Mutating a minibinder against a cyanobacterial serine/threonine kinase

The target was a serine/threonine kinase protein from Cyanophyceae, possibly a single domain of it. Its site combined nonpolar side chains on strands and loops with exposed backbone and several arginines. All structures and binding changes here came from a computational model that scored predicted interfaces, and none was measured.

Target sequence: MITLSLMNPAQGTSIRDWSFTEETVIRIGRAPDNEVVLLSSVVSRHHVELRRERAHWEIFSLGANGTFIDGEQVTDQAKLMDGATIRLAASGPIIQVKIDHP

Starting minibinder, 94 residues: MRIIKISKKELIDMLKDEELQNFAIDILMQGIYENSLAYLEEEGISAEELIEFLEKKRKKLLKLLKKRDFKKIRKIIKKKVKKYELEEVISLED

Co-folded model of the target and the binder:
Amino acid sequence: MITLSLMNPAQGTSIRDWSFTEETVIRIGRAPDNEVVLLSSVVSRHHVELRRERAHWEIFSLGANGTFIDGEQVTDQAKLMDGATIRLAASGPIIQVKIDHP
Amino acid sequence: MRIIKISKKELIDMLKDEELQNFAIDILMQGIYENSLAYLEEEGISAEELIEFLEKKRKKLLKLLKKRDFKKIRKIIKKKVKKYELEEVISLED
Repeated sequence: MITLSLMNPAQGTSIRDWSFTEETVIRIGRAPDNEVVLLSSVVSRHHVELRRERAHWEIFSLGANGTFIDGEQVTDQAKLMDGATIRLAASGPIIQVKIDHP
Repeated sequence: MRIIKISKKELIDMLKDEELQNFAIDILMQGIYENSLAYLEEEGISAEELIEFLEKKRKKLLKLLKKRDFKKIRKIIKKKVKKYELEEVISLED
């Protein structure tokens, strides 16, 4: 199971959680065909794709404004660790990642 | 069902900080979008149409949010999503 939490930048609390148990591909962006739809103006229609690879998740940065994990920009793809913080664009939404292995 | 966990006070307090205004209106629109999803098929409205509506209303919604006029915000939503039954603009209490 993977849980994605949209974070309140002022309070550091979760505003909205998405949990996925069977999905192997999770898309994030402004377009409504994403699994996670974010209505931020700096987020691309298709900004991030998370893919499950056997026993771990990978993140693919697709958005024009870039994607940042724990403050470092993803150039193409990276391994997604439990507890990671994803930021879509440098000033955009913050998503906290929780990966639970059954 | 309410799934956005932010109070009206928290949202309004963000407007006091110029750097947080875009986040505040984006979260308002996010909550409206997500609260409206349950009604889209019944209303005959696509998710794309709802997003376009909200984007076109963004400036008006921000102005009303700054005035704390949630009643008028709800009226605007109901013009597009007539069966929007939540009493509040987004899920803000708790």

At the start, the binder's N-terminal loop lay along target I15 and R16. Helix 2 reached from target P9 across to V37 and L39, while helix 3 met target R30, P32, L39 and R45. Each step mutated the running best, initially this design.

Step 1. Q30A in helix 2 and L54I in helix 3 were computed to be unfavorable. Binder Q30 had hydrogen-bonded to the backbone of target V37 and L39, whereas alanine only grazed L39. Position 54 gave up a marginal contact with the same leucine. Losing the glutamine's hydrogen bonds seemed the likelier cause.

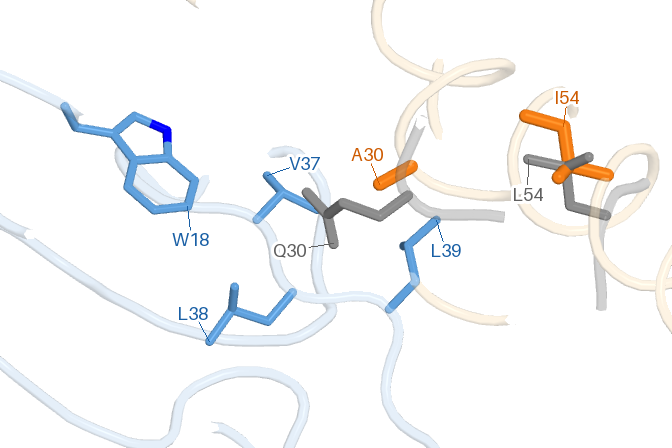
Q30A and L54I near target W18, V37, L38 and L39, with old side chains gray, new ones orange and target residues blue. Dashes in these pictures mark polar contacts in a single prediction; only those that persist from model to model count as bonds in the text.

Step 2. E10T in helix 1 and E55Y in helix 3 left the score about level and were not kept. Position 10 still only brushed target N8 and Q11. Binder Y55 replaced a salt bridge to target R30 with packing against R30, L39 and S41 and hydrogen bonds to the L39 and S40 backbone, possibly an even trade.

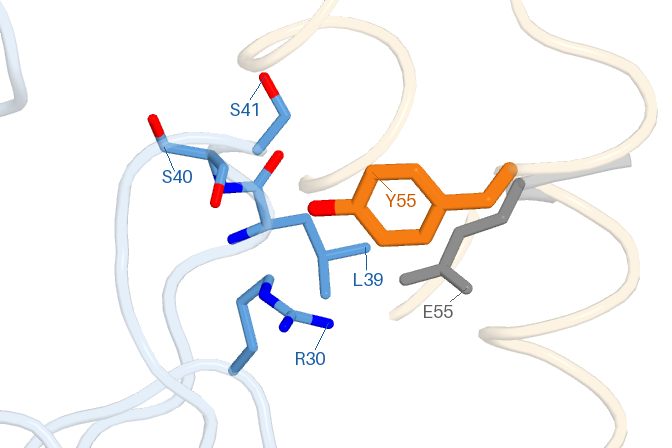
E55Y with target R30, L39, S40 and S41.

Step 3. The helix 2 pair Y33Q and E34Q was far inferior by the score. The binder's Y33 ring had covered target V37 and L39, and glutamine found no lasting contact there. Binder Q34 hydrogen-bonded to target R16 but could not pair with its charge. Other losses included binder Q30's bond to the target L39 backbone. Either mutation could have been costly.

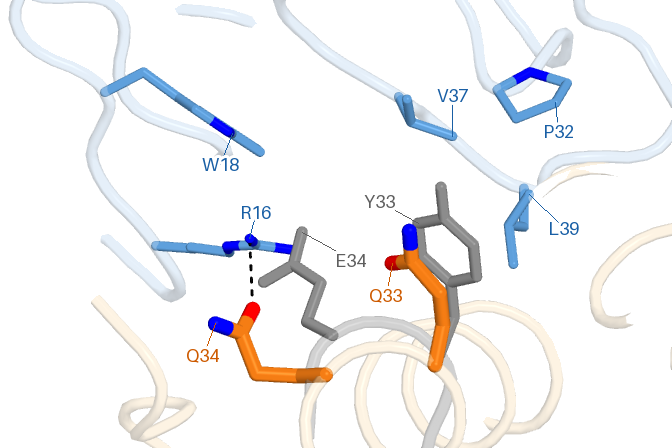
Y33Q and E34Q with target R16, V37 and L39.

Step 4. E34M with L54A was computed to be strongly unfavorable. Methionine still lay against target R16 but formed no salt bridge, and binder A54 lost a faint contact with target L39. Together with step 3, this suggested that the negative charge at 34 mattered, although shortening L54 might also have loosened the binder's fold.

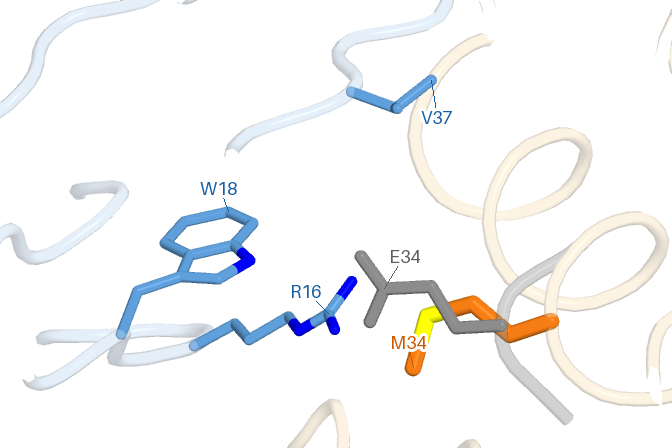
E34M beside target R16, W18 and V37.

Step 5. D13E in helix 1 and M29F in helix 2 were computed to be roughly neutral, so the running best stood. Position 13 remained off the interface, and phenylalanine rested on target L39 as methionine had. The salt bridge from binder E55 to target R30 disappeared, hinting that it was dispensable.

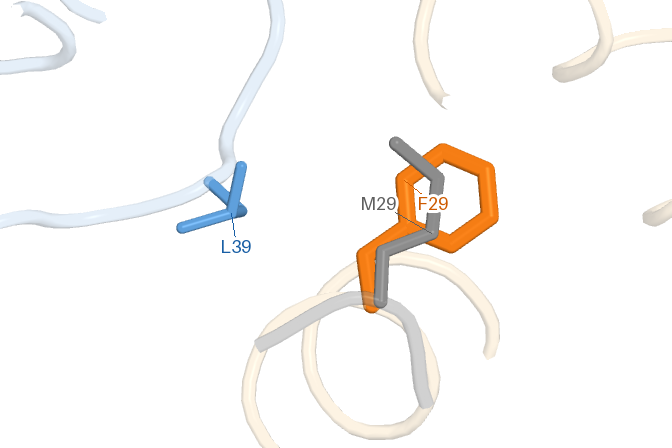
M29F beside target L39.

Step 6. A variant with K5H and I6P in the N-terminal loop and L20N and D26E in helix 2 was inferior by the score. Position 5 lost its packing and backbone hydrogen bond with target I15, while position 20 stayed peripheral. Binder E26 left target L39 but hydrogen-bonded to S40 and the S41 backbone. Proline restricts the backbone and may have disturbed the loop enough to outweigh those new bonds.

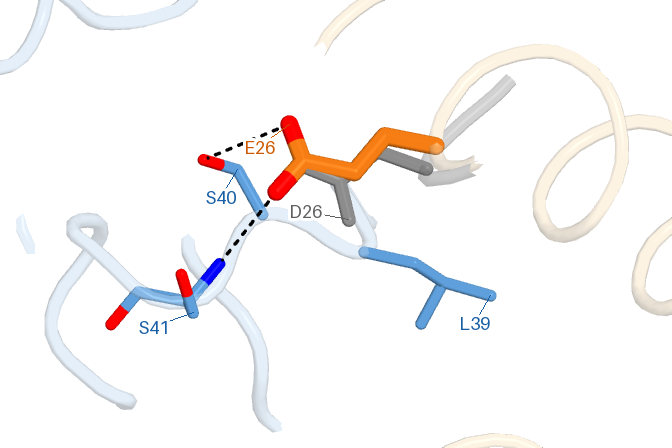
D26E with target L39, S40 and S41.

Step 7. M29W, Q30M and Y33L in helix 2, with A47S in helix 3, were computed to be highly unfavorable. The binder could not be placed reliably, so its new contacts were unknown. All three original helix 2 residues had met target L39, and replacing them together plausibly dismantled that patch.

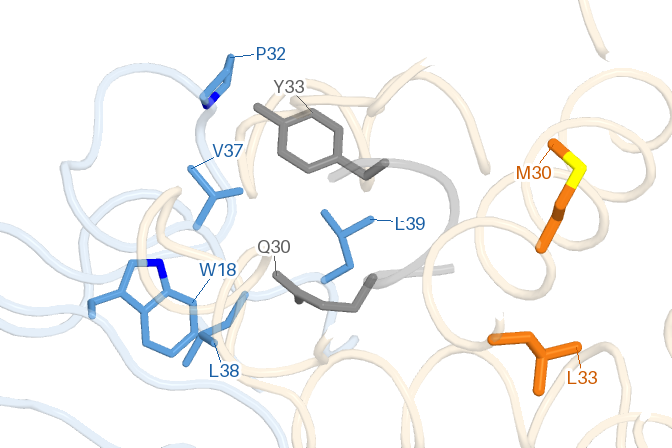
Q30M and Y33L laid onto the earlier design's pose, near target V37, L38 and L39.

Step 8. L20Y and F23H, both in helix 2, were computed to be favorable and entered the running best. Tyrosine packed against target P9 and A10, which leucine had scarcely reached; aromatic faces generally sit well on proline rings. Binder H23 gave up phenylalanine's contacts with target N8 and I15, kept P9, and used its polar ring to hydrogen-bond to the S91 and G92 backbone. Binder M14 also gained contact with target P9, and binder Q30 with target L38. The two mutations shared the credit.

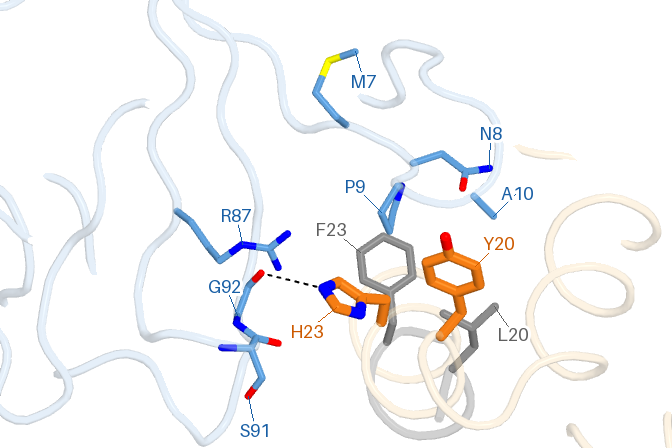
L20Y and F23H with target N8, P9, A10, S91 and G92.

Step 9. Combining Y20V and Q30V with helix 3 mutations E48G and I51S gave a design far inferior by the score. Binder V20 lost target P9 and A10, and binder V30 touched target L6 in place of the former backbone bonds. Glycine removed the salt bridge to target R45, and serine hardly reached target P32 and L39. Shortening four interface side chains probably incurred several costs at once.

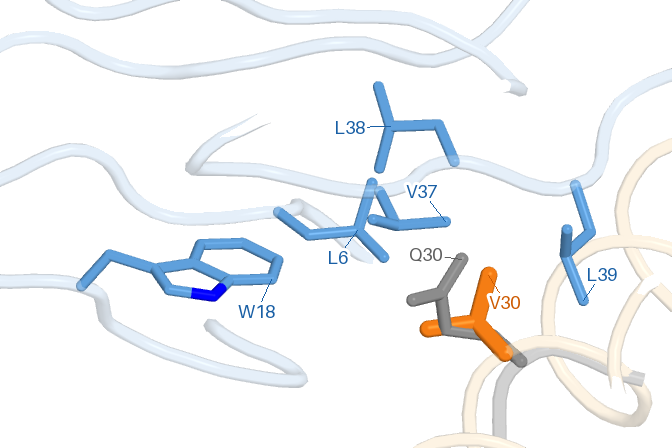
Q30V with target L6, V37, L38 and L39.

Step 10. K5T, E10H, M29K and Y33W were together computed to be very unfavorable. Binder T5 lost the backbone bond to target I15. However, binder H10 met target Q11, binder K29 bonded to the target L39 backbone, and tryptophan still covered target V37 and L39. The loop's lost bond and reduced packing by binder D26 and Q30 may have contributed, but the contacts did not fully explain so large a drop.

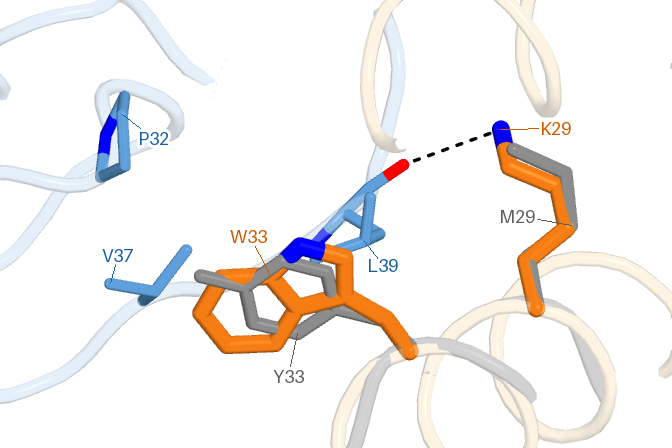
Y33W and M29K with target P32, V37 and L39.

Step 11. E10D, H23N, I27F and E48Q came out inferior by the score. Position 10 stayed marginal. Binder N23 kept target P9 but lost the bonds to S91 and G92, and binder Q48 reduced the salt bridge with target R45 to a hydrogen bond. In helix 2, F27 spread beyond target I15 to L6, N8 and P9, apparently without making up for the polar losses.

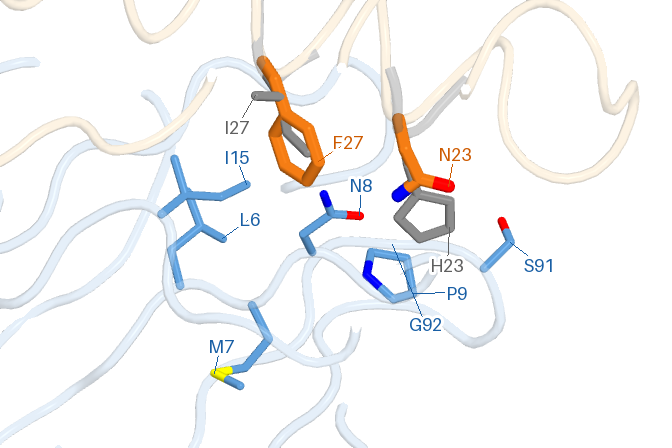
I27F and H23N with target L6, P9, I15, S91 and G92.

Step 12. The set I4F, M14Y, Q30K and A47P was computed to be sharply unfavorable, and no dependable binding pose emerged. Lysine cannot accept hydrogen bonds as the binder's Q30 amide can, and larger rings might have crowded target I15 and P9. Without a reliable pose, both explanations remained conjecture.

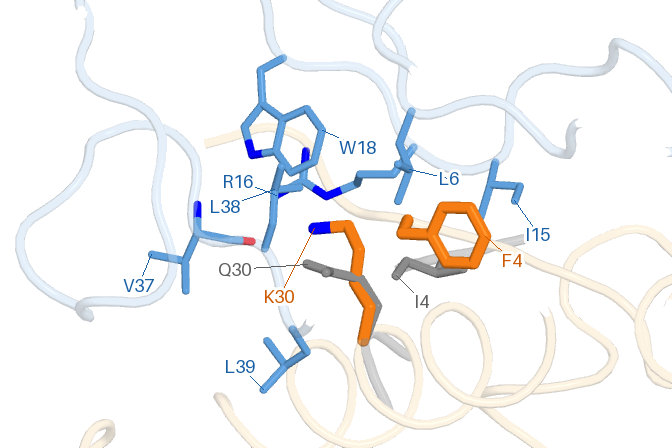
Q30K and I4F laid onto the earlier design's pose, near target I15, R16, V37 and L39.

Step 13. By the score, K5I with Y20V was inferior. Binder I5 preserved the backbone bond to target I15. Binder V20 held target P9 but not A10, and binder D26 slipped off target L39. The smaller footprint at 20 was a plausible cause, though it was not tested alone.

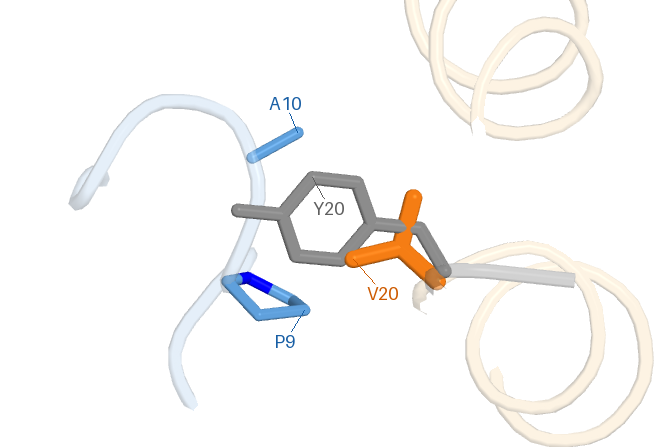
Y20V beside target P9 and A10.

Step 14. M14Y, Y33K, E34P and E48R were computed to be strongly unfavorable. The predicted complex was too uncertain to assign contacts. The mutations removed the acidic partners of target R16 and R45, put a charge where a ring had covered target V37 and L39, and set a proline in helix 2. Any of these could have hurt.

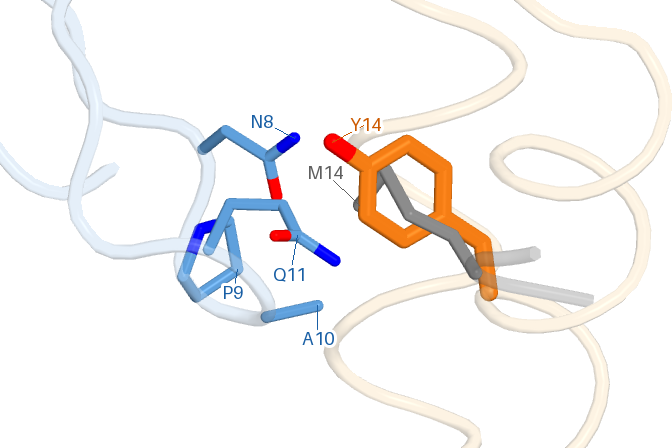
M14Y laid onto the earlier design's pose, near target N8, P9, A10 and Q11.

Step 15. I4L, I27V, Q30K and R58M produced a variant far inferior by the score, with no trustworthy placement on the target. Binder I4 and I27 had both rested on target I15, while R58 in helix 3 had only skimmed target S41. Q30K, shared with step 12, was a suspect, but altered packing around target I15 could also have contributed.

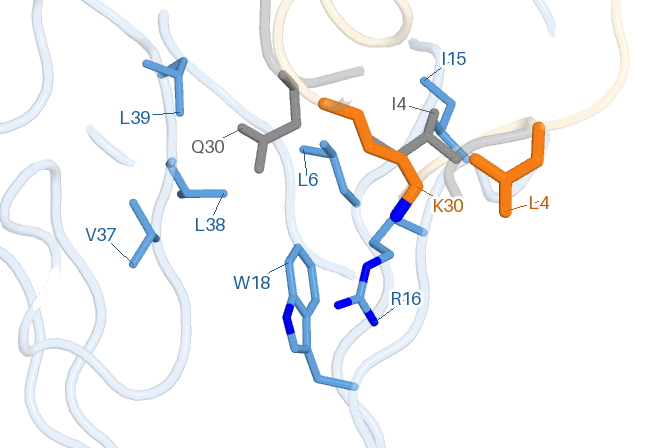
Q30K and I4L laid onto the earlier design's pose, near target I15, R16, V37 and L39.

Step 16. I27L with R58T was computed to be highly unfavorable. Leucine still touched target I15, and position 58 lost only its slight contact with target S41. Yet the pose shifted, breaking the contacts of binder I4 and K5 with target I15 and of binder M14 with target P9. Isoleucine's exact shape may have helped seat helix 2, although R58T could not be excluded.

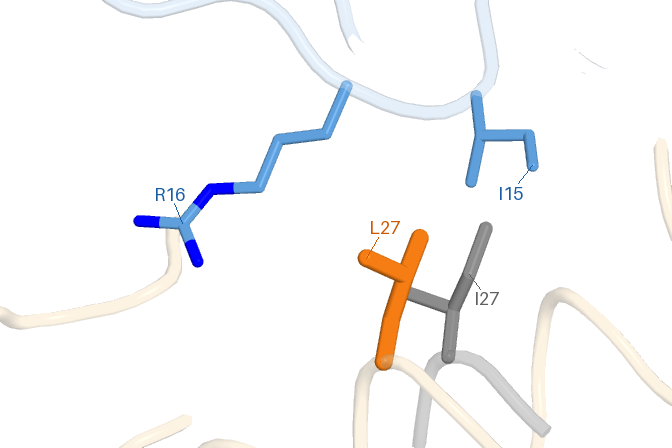
I27L near target I15 and R16, with the old binder laid onto the new pose.

Step 17. M1G, K5R, L15A and Y84F were superior by the score, and all four were carried forward. Binder R5 kept the backbone bond to target I15, packed against that residue, hydrogen-bonded to the side chain and backbone of target S14, and formed a salt bridge with target D17. Arginine's broad guanidinium group suits such a cluster of acceptors. Binder I6, E10 and M14 gained contacts with target I15, Q11 and A10, respectively. Binder G1 and F84 in loops and A15 in helix 1 stayed off the target, making K5R the likeliest, though unproven, contributor.

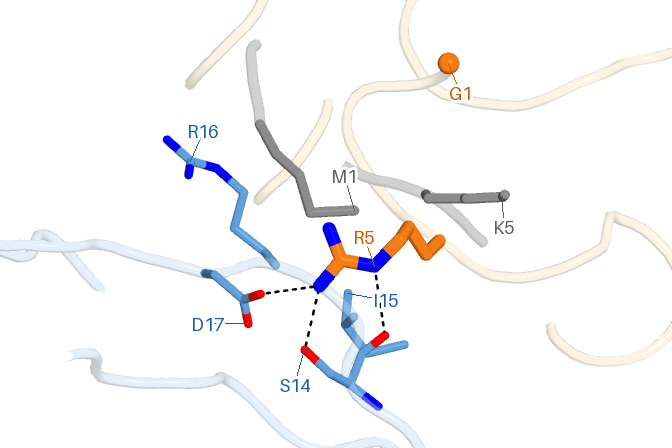
K5R and M1G with target S14, I15, R16 and D17.

Step 18. R5Y, M14L, Y20N and Y33F were far inferior to the running best by the score. Binder Y5 lost the arginine's whole network and merely brushed target I15. Binder L14 and N20 both let go of target A10, and the asparagine hardly reached P9. Phenylalanine preserved the packing on target V37 and L39, so the visible losses pointed toward the other three mutations.

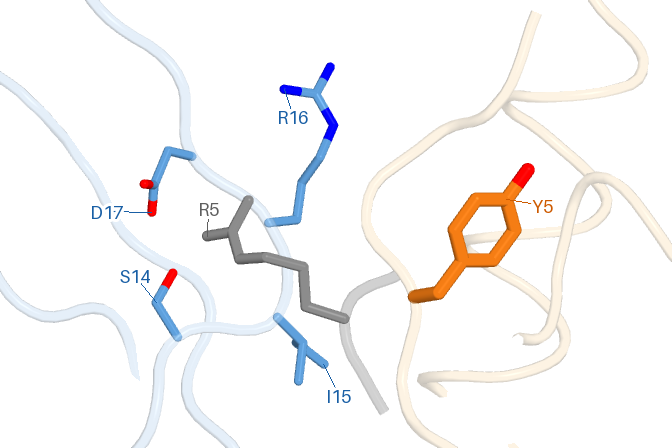
R5Y with target S14, I15, R16 and D17.

Step 19. I3A, R5Y, D26E and Q30Y were computed to be unfavorable. Loop position 3 lost only faint contacts. Binder Y5 held target I15 this time, but not S14 or D17, and binder E26 added a bond to the target S41 backbone. Binder Y30 hydrogen-bonded to target R16 and packed against R16, W18 and V37, abandoning the V37 and L39 backbone bonds. The new contacts apparently did not replace those of arginine and glutamine.

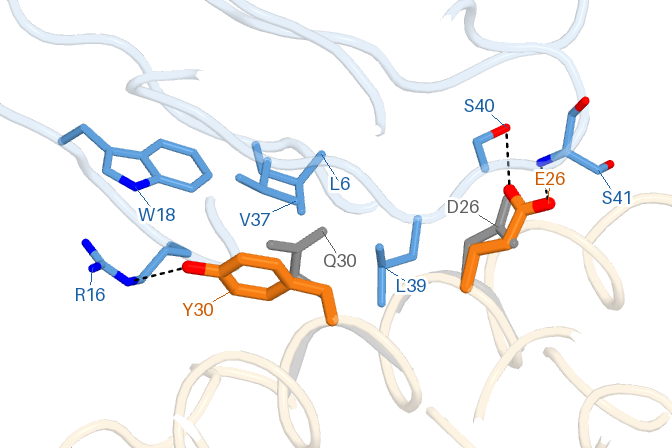
Q30Y and D26E with target R16, W18, V37, L39, S40 and S41.

The overall best was the design from step 17, carrying M1G, K5R, L15A, L20Y, F23H and Y84F. It was far superior to the start by the score, and its interface was predicted with confidence.

Final sequence: GRIIRISKKELIDMAKDEEYQNHAIDILMQGIYENSLAYLEEEGISAEELIEFLEKKRKKLLKLLKKRDFKKIRKIIKKKVKKFELEEVISLED

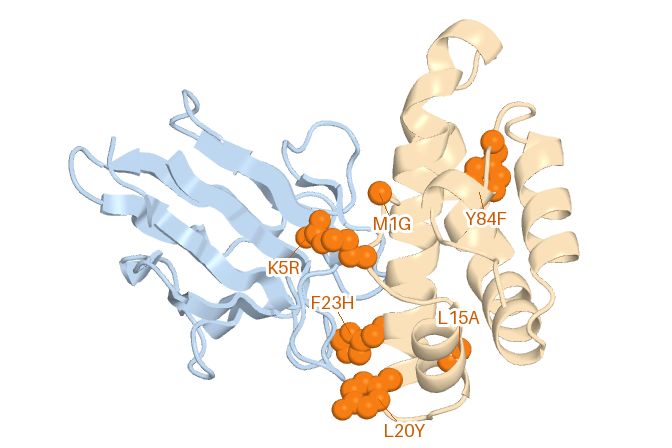
The whole final complex, with the target pale blue, the binder pale orange and side chains that differ from the start as orange spheres.

Because mutations always came in groups, preferences at single positions remained inferences. Around target V37 to S40, the predictions favored a binder with a glutamine at 30 to bond to the backbone, a tyrosine at 33 to cover nonpolar side chains, an aspartate at 26, and methionine or phenylalanine at 29. Along target S14 to D17, they favored a backbone-paired loop with arginine at 5, supported by isoleucines at 4, 6 and 27. Around target P9, they favored methionine at 14, an aromatic ring at 20, and a histidine at 23 that also reached the target S91 backbone. Acidic binder residues at 34 and 48 matched target R16 and R45, while nonpolar binder A47 and I51 covered target P32.

The changes to avoid, by these predictions, were replacing binder Q30 or Y33, removing the charge at 34 or 48, shrinking Y20, reshaping I27, and detaching the N-terminal loop. Extra contacts elsewhere did not rescue the variants that made them.